The target is an AMP-binding enzyme C-terminal domain-containing protein from Neoptera, possibly shown here as a single domain: MGTPDAERFTARAPNAEFIQGYGLTETAPVVLMGALGSRNYASVGSPCPRTQAKIVDLNDPTNTALGPNMSGELLVRGPQVMKGYHNNQKATEEMIIEGGWLRTGDIAHYDDNLQFYITDRLKELIKVKGFQVPPAELEELLRSHESVVDAAVVGMPHPVAGEVPRAFVVTKPSARVTEDDLKAFIAEKVAVYKRLDGGVTFLDSIPKNASGKILRRQLKLEYCS
The starting binder is a nanobody, numbered, like the target, sequentially along the chain: QVKLQESGGGLVQPGESLTLSCAVSVRLSSNFVMGWYRQAPGKQREMVASINYGGGSNYLDSVKGRFTVSRDNTKNTVKLQMNSLKPEDTAIYYCNADTYPGGGYYDYWGQGTQVTVSS

Structure prediction before any mutation:
């Protein structure tokens, strides 16, 4: 099985200003790197020598490291990371937290083989009563449903919560799954603020750019205004 | 049916403190995100603080460092400690529960308690 998100990570990677800065500046060293000859194009690899990486829960102030296959904010630490931000000290100081960890601004997880996958940007997170919800977490759960072929999730404005998650789902041709079925499926698997309180809209296809990245702003403008 | 009852509002001078309390008629389980909202005259209601089951919390920027939300899941209460109060904090304060009991979504509100900070 391939990695259905390979094109999304590649689309993030071609933003050269940010990806050459996986230390996020021109002078920052690469902090995660794939193995030479690897065909796992969905992954950004593993930490480089003397570099540490961890994934932390967005809504847990202790910054305790999450285990494999759990999504959260990617933090990195290492001597090269600190020196690599020398020419942009103001931005670096704003992104360094307790323990010397650099907040990358990206949402990621790693698999049992310590391969890292970048799935969202902090700026794309849904904010439900201030709690941050990654769209990719909900999209992955929806795709695990036997009737679902593809899914996208965006934040829909809500007068009380600020935003609530809204899903767009492509089903198999013979599927009989309803909006309420999918809302219940998600509600049983996530914290209460991650529920699909913005509803589920069924589509023939999810709008994506040429690199396979979901066009979430287009979905928001068309369905959530 | 979930019922929420706020208490602790009143009239205070700038710089003083108040503690608001919200009694909840049912057990505060992991299905609850609790919050405090406020509405000043002529303004839209805004979230002041939110708190999840594990104690993770969020605050309106203008109250960070002055207000603290807490929840006691055994006493079924949520509190808002408001320190260094300013005239801009004058509003009706509402307790809110966002919950998913038995597979349904429910958003419950208290009747509110007035907080007035005079000069």
């Amino acid at each position: 099985m391939g990695t259905p998100d390979a094109e999304r990570f590649t689309a993030r990677a071609p933003n050269a200003e940010f990806i050459q800065g996986y230390g996020l500046t021109e002078t920052a060293p690469v902090v995660l790197m794939g193995a030479l000859g690897s065909r796992n194009y969905a992954s950004v690899g593993s930490p480089c020598p003397r570099t540490q990486a961890k994934i932390v829960d967005l809504n847990d102030p202790t910054n305790t490291a999450l285990g494999p296959n759990m999504s959260g904010e990617l933090l990195v630490r290492g001597p090269q990371v600190m020196k690599g931000y020398h020419n942009n000290q103001k931005a670096t100081e704003e992104m360094i937290i307790e323990g010397g960890w650099l907040r990358t601004g990206d949402i990621a997880h790693y698999d049992d083989n310590l391969q890292f996958y970048i799935t969202d940007r902090l700026k794309e997170l849904i904010k439900v009563k201030g709690f941050q919800v990654p769209p990719a977490e909900l999209e992955e759960l929806l795709r695990s449903h036997e009737s679902v072929v593809d899914a996208a999730v965006v934040g829909m404005p809500h007068p009380v919560a600020g935003e609530v998650p809204r899903a767009f789902v492509v089903t198999k041709p013979s599927a009989r799954v309803t909006e309420d079925d999918l809302k219940a499926f998600i509600a049983e698997k996530v914290a209460v603020y991650k529920r699909l309180d913005g509803g589920v809209t069924f589509l023939d296809s999810i709008p994506k750019n040429a690199s396979g990245k979901i066009l979430r702003r287009q979905l928001k403008l068309e369905y959530c205004s | 049916q979930v019922k929420l009852q706020e208490s602790g509002g009143g009239l205070v001078q700038p710089g003083e403190s108040l503690t608001l309390s919200c009694a909840v008629s049912v057990r505060l389980s992991s299905n609850f995100v609790m919050g405090w909202y406020r509405q000043a005259p002529g303004k839209q209601r805004e979230m002041v603080a939110s708190i999840n089951y594990g104690g993770g919390s969020n605050y309106l920027d203008s109250v960070k460092g002055r207000f603290t939300v807490s929840r006691d899941n055994t006493k079924n209460t949520v509190k808002l400690q408001m320190n260094s109060l300013k005239p801009e904090d004058t509003a009706i304060y509402y307790c809110n529960a966002d919950t998913y009991p038995g597979g349904g979504y429910y958003d419950y509100w208290g009747q509110g308690t007035q907080v007035t900070v005079s000069s």
The structures described here are computed models, and every effect on binding comes from a computed interface score; nothing was measured at the bench.

The first design carried two replacements, V33→I in CDR1 and N52→L in CDR2. In the starting binder, V33 packed against F131, V192 and Y193 of the target, while N52 lay against F131 alone. In silico, V33→I with N52→L should raise affinity for the target, and by a large margin. I33 kept V192 and Y193 and exchanged F131 for K129; L52 held F131 and added Y193. A likely reason is that leucine's greasy side chain suits this aromatic surface better than polar asparagine, although the pair was not separated. Elsewhere, the binder's Y105 moved off R195 and onto H158 and V164. Both replacements were carried forward as the new baseline.

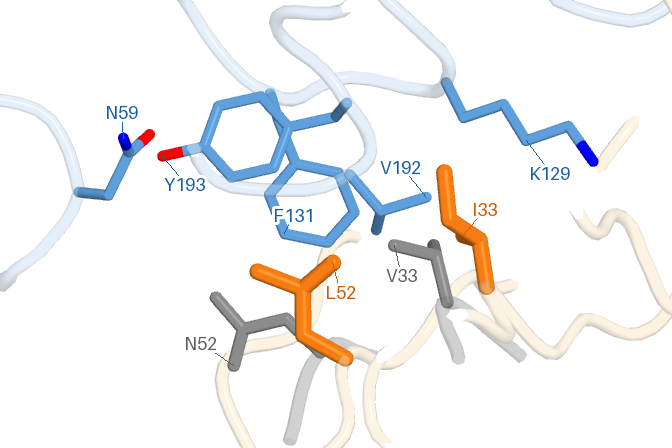
Close-up of V33→I and N52→L, with the old side chains in gray, the new ones in orange and target residues N59, K129, F131, V192 and Y193 in blue. The close-ups each come from a single predicted structure, whose polar contacts are dashed; some don't hold up in repeat predictions, and the text doesn't count them.

Next came N31→I in CDR1 and Y100→W in CDR3. In the baseline, N31 hydrogen-bonded to the target's R195, and Y100 packed against K183, A187, R195 and D197. Against the target, the N31→I, Y100→W variant is predicted to perform worse than the running best. I31 had no lasting contact and W100 only grazed R195. The binder's F32 gained V192, but I33 lost Y193, S50 lost F131 and D98 no longer packed on K129. Part of the cost probably lies in isoleucine, which cannot replace asparagine's hydrogen bond to R195. The baseline stayed as it was.

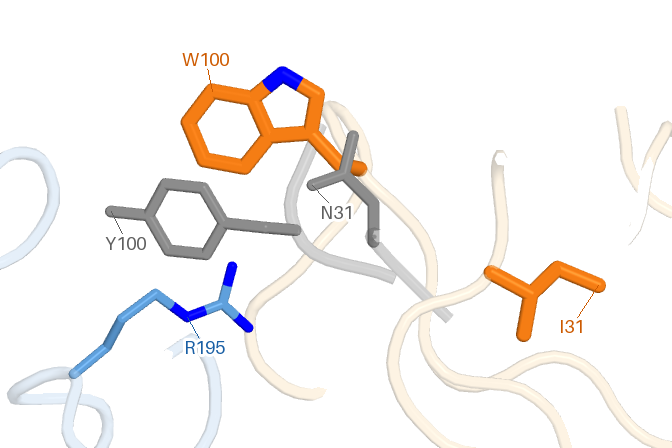
Close-up of N31→I and Y100→W, with the old binder laid onto the new pose and R195 of the target drawn.

The following design paired N31→Y with S50→M in CDR2. N31 still offered its hydrogen bond to R195. S50 used its side chain to hydrogen-bond to the backbone of K129 and also packed on F131. Model output for N31→Y with S50→M: severely impaired predicted binding to the target. The model found no dependable placement for the variant, so there are no new contacts to read. Methionine is much larger than serine and may not fit where S50 sat, but N31→Y could equally be to blame. Neither replacement was kept.

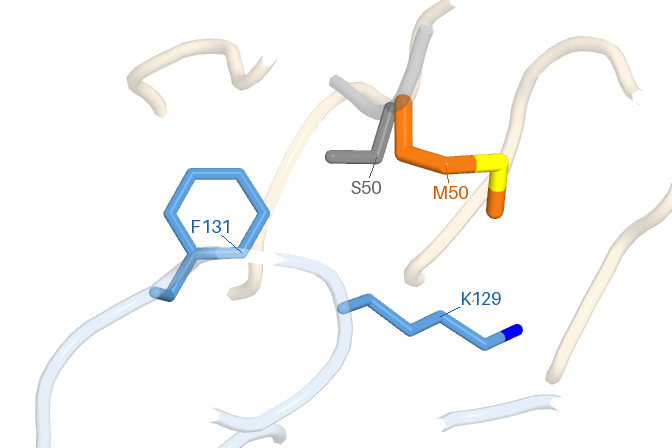
Close-up of S50→M, with the variant laid onto the earlier design's pose and K129 and F131 of the target drawn.

Two CDR3 positions changed next: N96→H and D107→T. N96 hydrogen-bonded to the target's K129. D107 formed a salt bridge with that same lysine and packed on V160. When you put N96→H and D107→T into the binder, predicted affinity for the target falls steeply. Again the model gave no trustworthy arrangement. One plausible reason is that threonine is uncharged and cannot replace aspartate's salt bridge to K129; what histidine did at position 96 cannot be separated out. The baseline was unchanged.

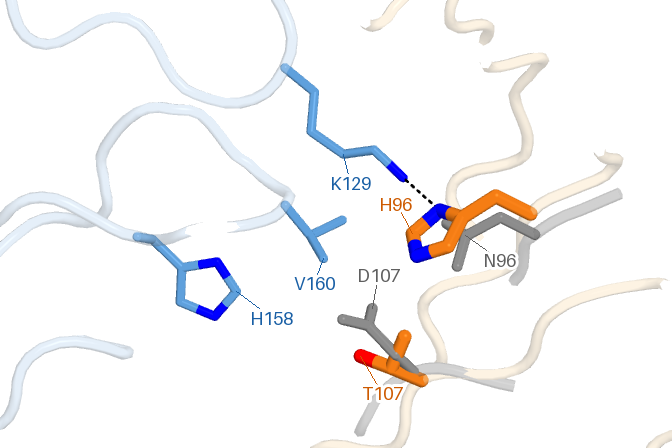
Close-up of N96→H and D107→T, with target residues K129, H158 and V160 drawn.

L52→N and D107→M were then tried together. The first restored the starting residue at a position where leucine now packed on F131 and Y193; the second replaced the aspartate that paired with K129 and touched V160. Applied to this binder, L52→N with D107→M is predicted to be strongly detrimental to binding the target. No reliable pose emerged. Asparagine is polar and probably a poorer partner for F131 and Y193, though D107→M also removed a negative charge facing K129, and the two effects are tangled. Both replacements were dropped.

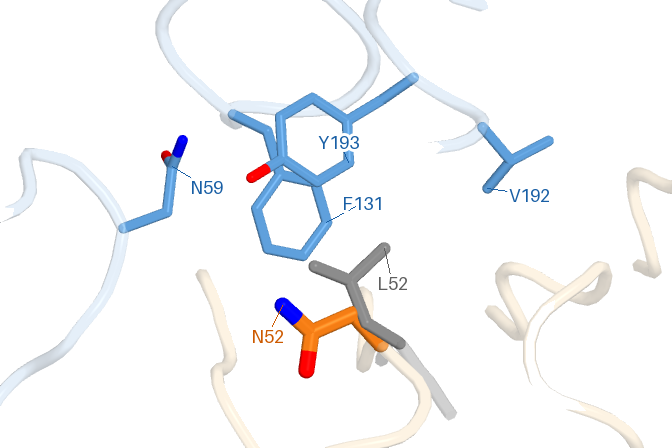
Close-up of L52→N, with target residues N59, F131, V192 and Y193 drawn.

Y100→W returned, this time with G104→D, also in CDR3. Y100 packed on K183, A187, R195 and D197, whereas G104 only skimmed K183. Upon Y100→W with G104→D, the complex with the target is predicted to form about as readily. W100 kept A187 and R195 but gave up K183 and D197, D104 found no steady partner, and the binder's Y105 let go of V164. One large aromatic side chain replacing another may explain why the core of the contact survived. With no gain, the baseline stayed in place.

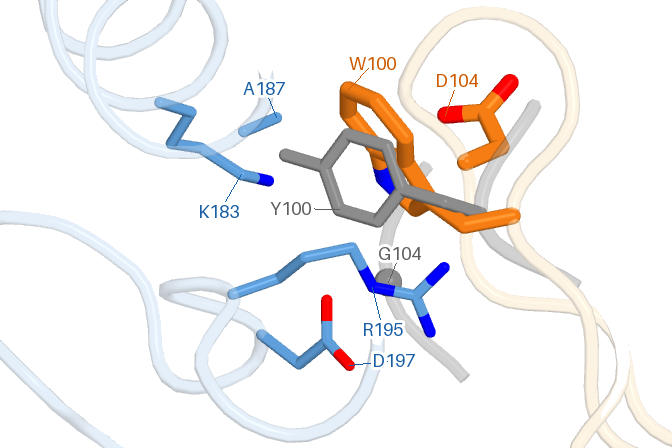
Close-up of Y100→W and G104→D, with target residues K183, A187, R195 and D197 drawn.

The next design changed neighbors in CDR2, G56→N and S57→A. Each old residue made only slight contact with F131. In silico, G56→N with S57→A should raise affinity for the target, a plain gain. N56 used its side chain to hydrogen-bond to the backbone of the target's N59, while A57 still brushed F131 and the binder's Y105 lost V164. Glycine has no side chain, so asparagine probably helped by supplying a polar group where there had been none; S57→A was not tested apart from it. Both replacements entered the baseline.

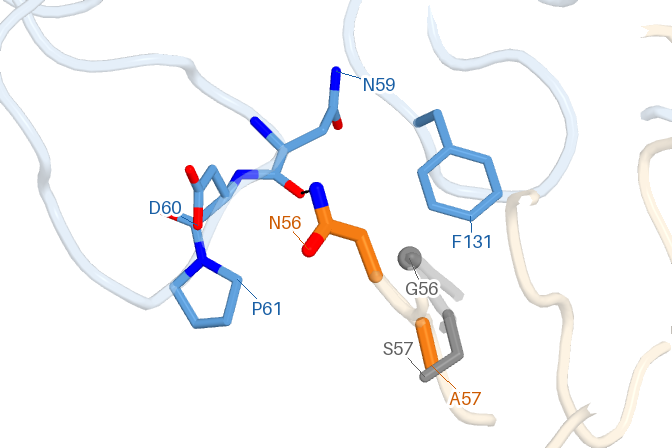
Close-up of G56→N and S57→A, with target residues N59, D60, P61 and F131 drawn.

S50→Y and N56→K came next, both in CDR2. S50 was still hydrogen-bonded to the backbone of K129 and packed on F131, and N56 held the backbone of N59. Against the target, the S50→Y, N56→K variant is predicted to perform far worse than the running best. The model could not settle the variant on the surface. Tyrosine has a hydroxyl, as serine does, but is far bulkier, so size is the likelier problem at position 50. The share owed to N56→K is unknown. The baseline kept S50 and N56.

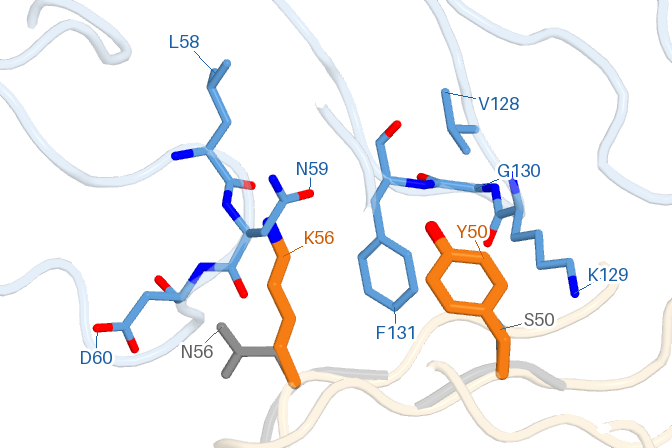
Close-up of S50→Y and N56→K, with the variant laid onto the earlier design's pose and target residues L58, N59, D60, V128, K129, G130 and F131 drawn.

The same loop was changed again with I51→T and A57→L. Both old residues made only glancing contact with the target's F131. Model output for I51→T with A57→L: severely impaired predicted binding to the target. No dependable pose was returned. Such light contacts do not explain so large a drop, and the design does not show which replacement was responsible. The baseline carried on with I51 and A57.

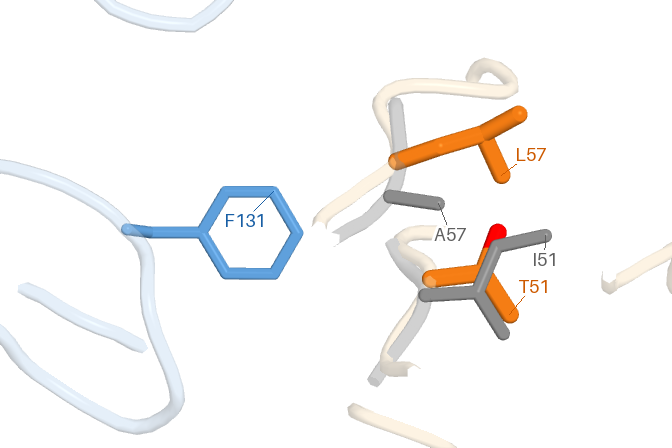
Close-up of I51→T and A57→L, with F131 of the target drawn.

In CDR3, Y100→W was then combined with Y105→T. By this stage Y100 packed on A187 and R195, and Y105 on H158 and D197. When you put Y100→W and Y105→T into the binder, predicted affinity for the target roughly holds. W100 touched the same two residues as the tyrosine had. T105 lost H158 but packed on D197 and hydrogen-bonded to it. Threonine's small polar side chain probably made up for the lost ring by pairing with the aspartate. The baseline did not change.

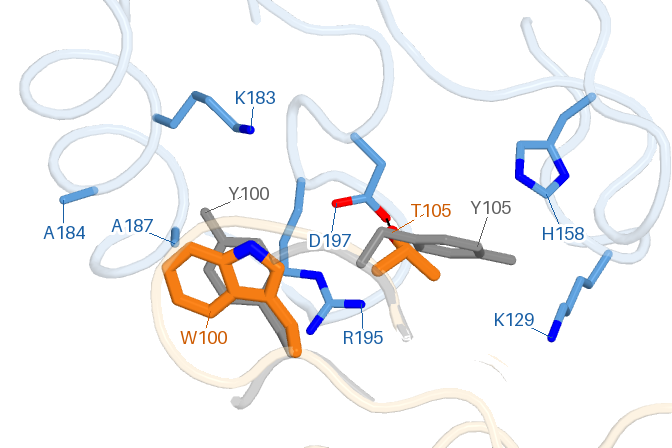
Close-up of Y100→W and Y105→T, with target residues K129, H158, K183, A184, A187, R195 and D197 drawn.

Charge was introduced into CDR2 by S50→E and L52→K. S50 made its hydrogen bond to the backbone of K129 and packed on F131, and L52 lay against F131 and Y193. Applied to this binder, S50→E with L52→K is predicted to be strongly detrimental to binding the target. The variant had no credible placement. Lysine's charged end is a likely poor substitute for leucine beside two aromatic residues. Glutamate's negative charge near K129 did not rescue this pairing. Both positions stayed as they were.

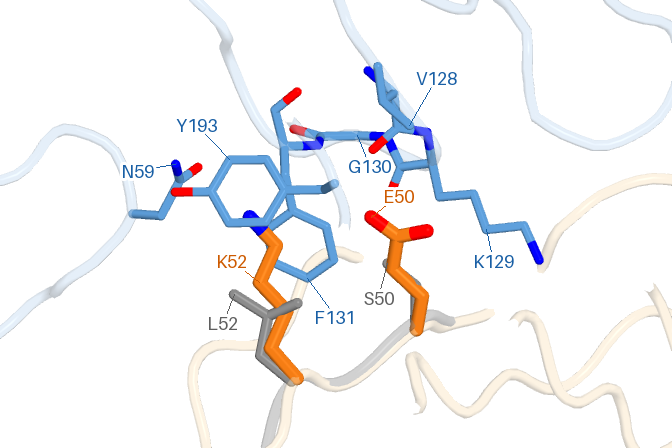
Close-up of S50→E and L52→K, with the variant laid onto the earlier design's pose and target residues N59, V128, K129, G130, F131 and Y193 drawn.

G104→K and Y105→S followed in CDR3. G104 had no steady contact with the target; Y105 packed on H158 and D197. Upon G104→K with Y105→S, the complex with the target is predicted to form more readily, again a plain gain. S105 hydrogen-bonded to D197 but no longer reached H158, and K104 had no steady contact. Serine's polar group suits D197, yet the contacts alone do not explain why the pair improved on the baseline, or whether K104 contributed. Both replacements were carried forward.

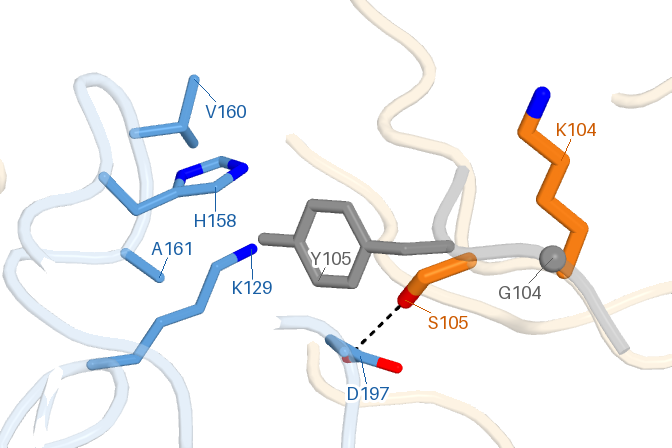
Close-up of G104→K and Y105→S, with target residues K129, H158, V160, A161 and D197 drawn.

N31→R in CDR1 was then joined to Y100→W. In the new baseline, N31 made only light contact with V192 and R195, and Y100 packed on R195. In silico, N31→R with Y100→W should lower affinity for the target substantially. R31 kept a faint touch on V192 but lost R195, W100 packed on A187 and R195, and the binder's D98 now sat near the target's D197, two like charges together. Arginine at position 31 probably suffers from sharing its positive charge with R195. Neither replacement was adopted.

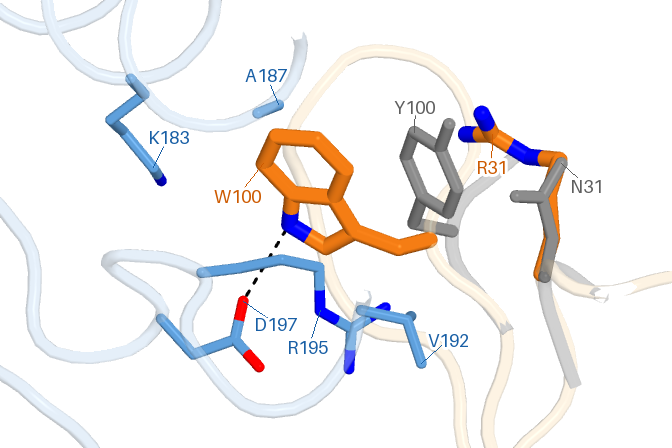
Close-up of N31→R and Y100→W, with target residues K183, A187, V192, R195 and D197 drawn.

The next design combined I33→V, a return to the starting residue, with Y100→W. I33 packed on V192 and Y193, and Y100 on R195. Against the target, the I33→V, Y100→W variant is predicted to perform far worse than the running best. V33 kept V192 but lost Y193. W100 looked well engaged, packing on R195 and D197 and hydrogen-bonding to the latter, while D98 again came close to D197. Valine's smaller side chain may account for the lost contact with Y193, though that alone hardly explains the size of the drop. I33 and Y100 remained in the baseline.

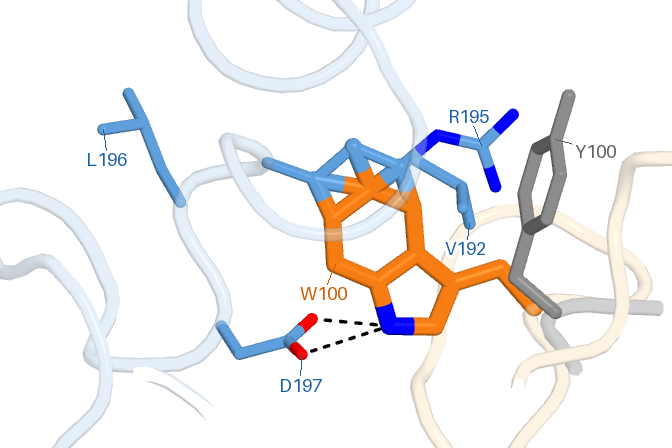
Close-up of Y100→W, with target residues V192, R195, L196 and D197 drawn.

S50→Q and S105→M were tried together, one in CDR2 and one in CDR3. S50 hydrogen-bonded to the backbone of K129 and packed on F131; S105 hydrogen-bonded to D197. Model output for S50→Q with S105→M: severely impaired predicted binding to the target. The model offered no firm pose. Methionine lacks the hydroxyl that serine presented to D197, a likely part of the loss, but the bulkier glutamine at position 50 may matter as much. The baseline kept both serines.

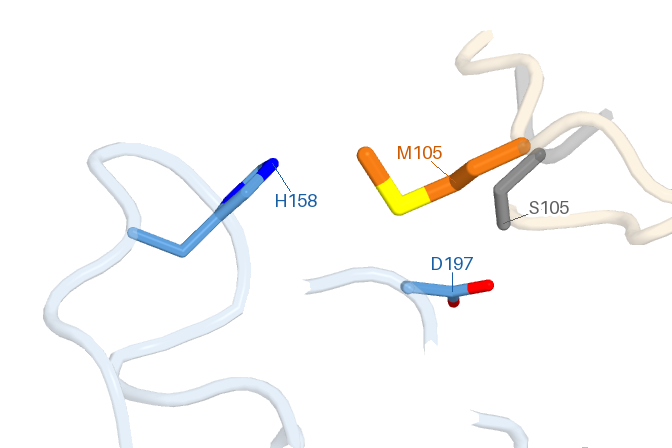
Close-up of S105→M, with the variant laid onto the earlier design's pose and target residues H158 and D197 drawn.

I33→V appeared once more, now with N58→F in CDR2. I33 packed on V192 and Y193, and N58 on G130 and F131. When you put I33→V and N58→F into the binder, predicted affinity for the target falls sharply. No placement could be trusted. Phenylalanine is larger than asparagine and may crowd the surface at G130 and F131, but the loss cannot be divided between the two positions. The baseline stood.

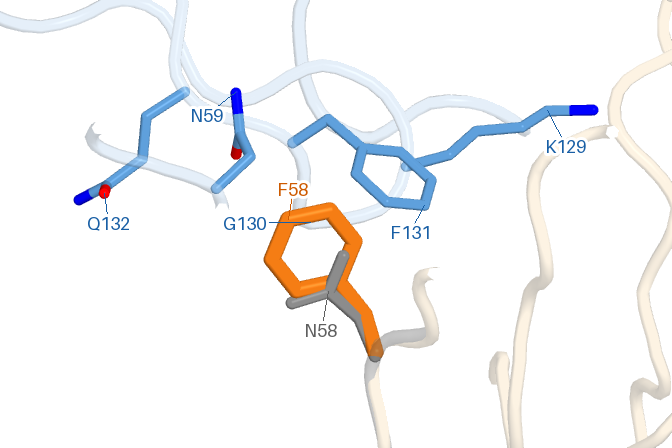
Close-up of N58→F, with the variant laid onto the earlier design's pose and target residues N59, K129, G130, F131 and Q132 drawn.

The best design overall was therefore the one that brought in G104→K and Y105→S on top of V33→I, N52→L, G56→N and S57→A. It is predicted to bind far better than the starting binder, with moderate confidence in its modelled interface: QVKLQESGGGLVQPGESLTLSCAVSVRLSSNFIMGWYRQAPGKQREMVASILYGGNANYLDSVKGRFTVSRDNTKNTVKLQMNSLKPEDTAIYYCNADTYPGGKSYDYWGQGTQVTVSS

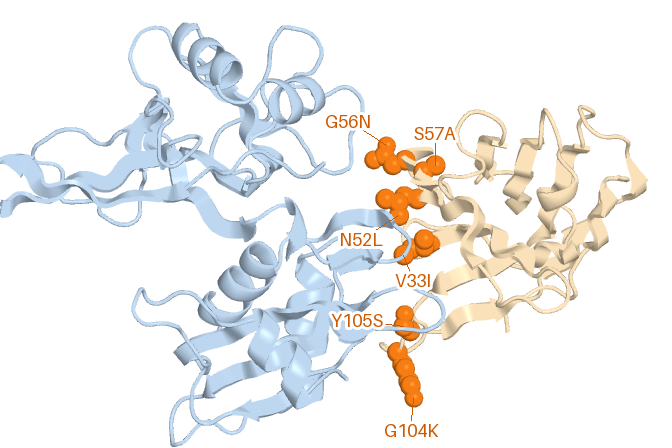
The whole final complex, with the target in pale blue, the binder in pale orange and the side chains that differ from the start as orange spheres.

For this target, the predictions favor a greasy patch in the binder facing F131, V192 and Y193. Leucine suits position 52, where designs with asparagine or lysine fared worse, and isoleucine is favored over valine at position 33; each comparison came with a second change. Position 50 seems to want a small polar residue: methionine, tyrosine, glutamate and glutamine all accompanied large losses. Near K129, keep N96 and the negative charge of D107. N56 is worth keeping for its hydrogen bond to the backbone of N59, and N58 for its packing on G130 and F131. Opposite D197, a small hydroxyl side chain at position 105 is favored over methionine. At position 31, asparagine is the safest choice beside R195, since isoleucine, tyrosine and arginine all came with losses. Position 100 calls for an aromatic residue, but tryptophan never brought a gain over tyrosine. Avoid bulk at position 50, lost charge at 107 and added positive charge beside R195, and treat each as a tendency, because the replacements were always tested in pairs.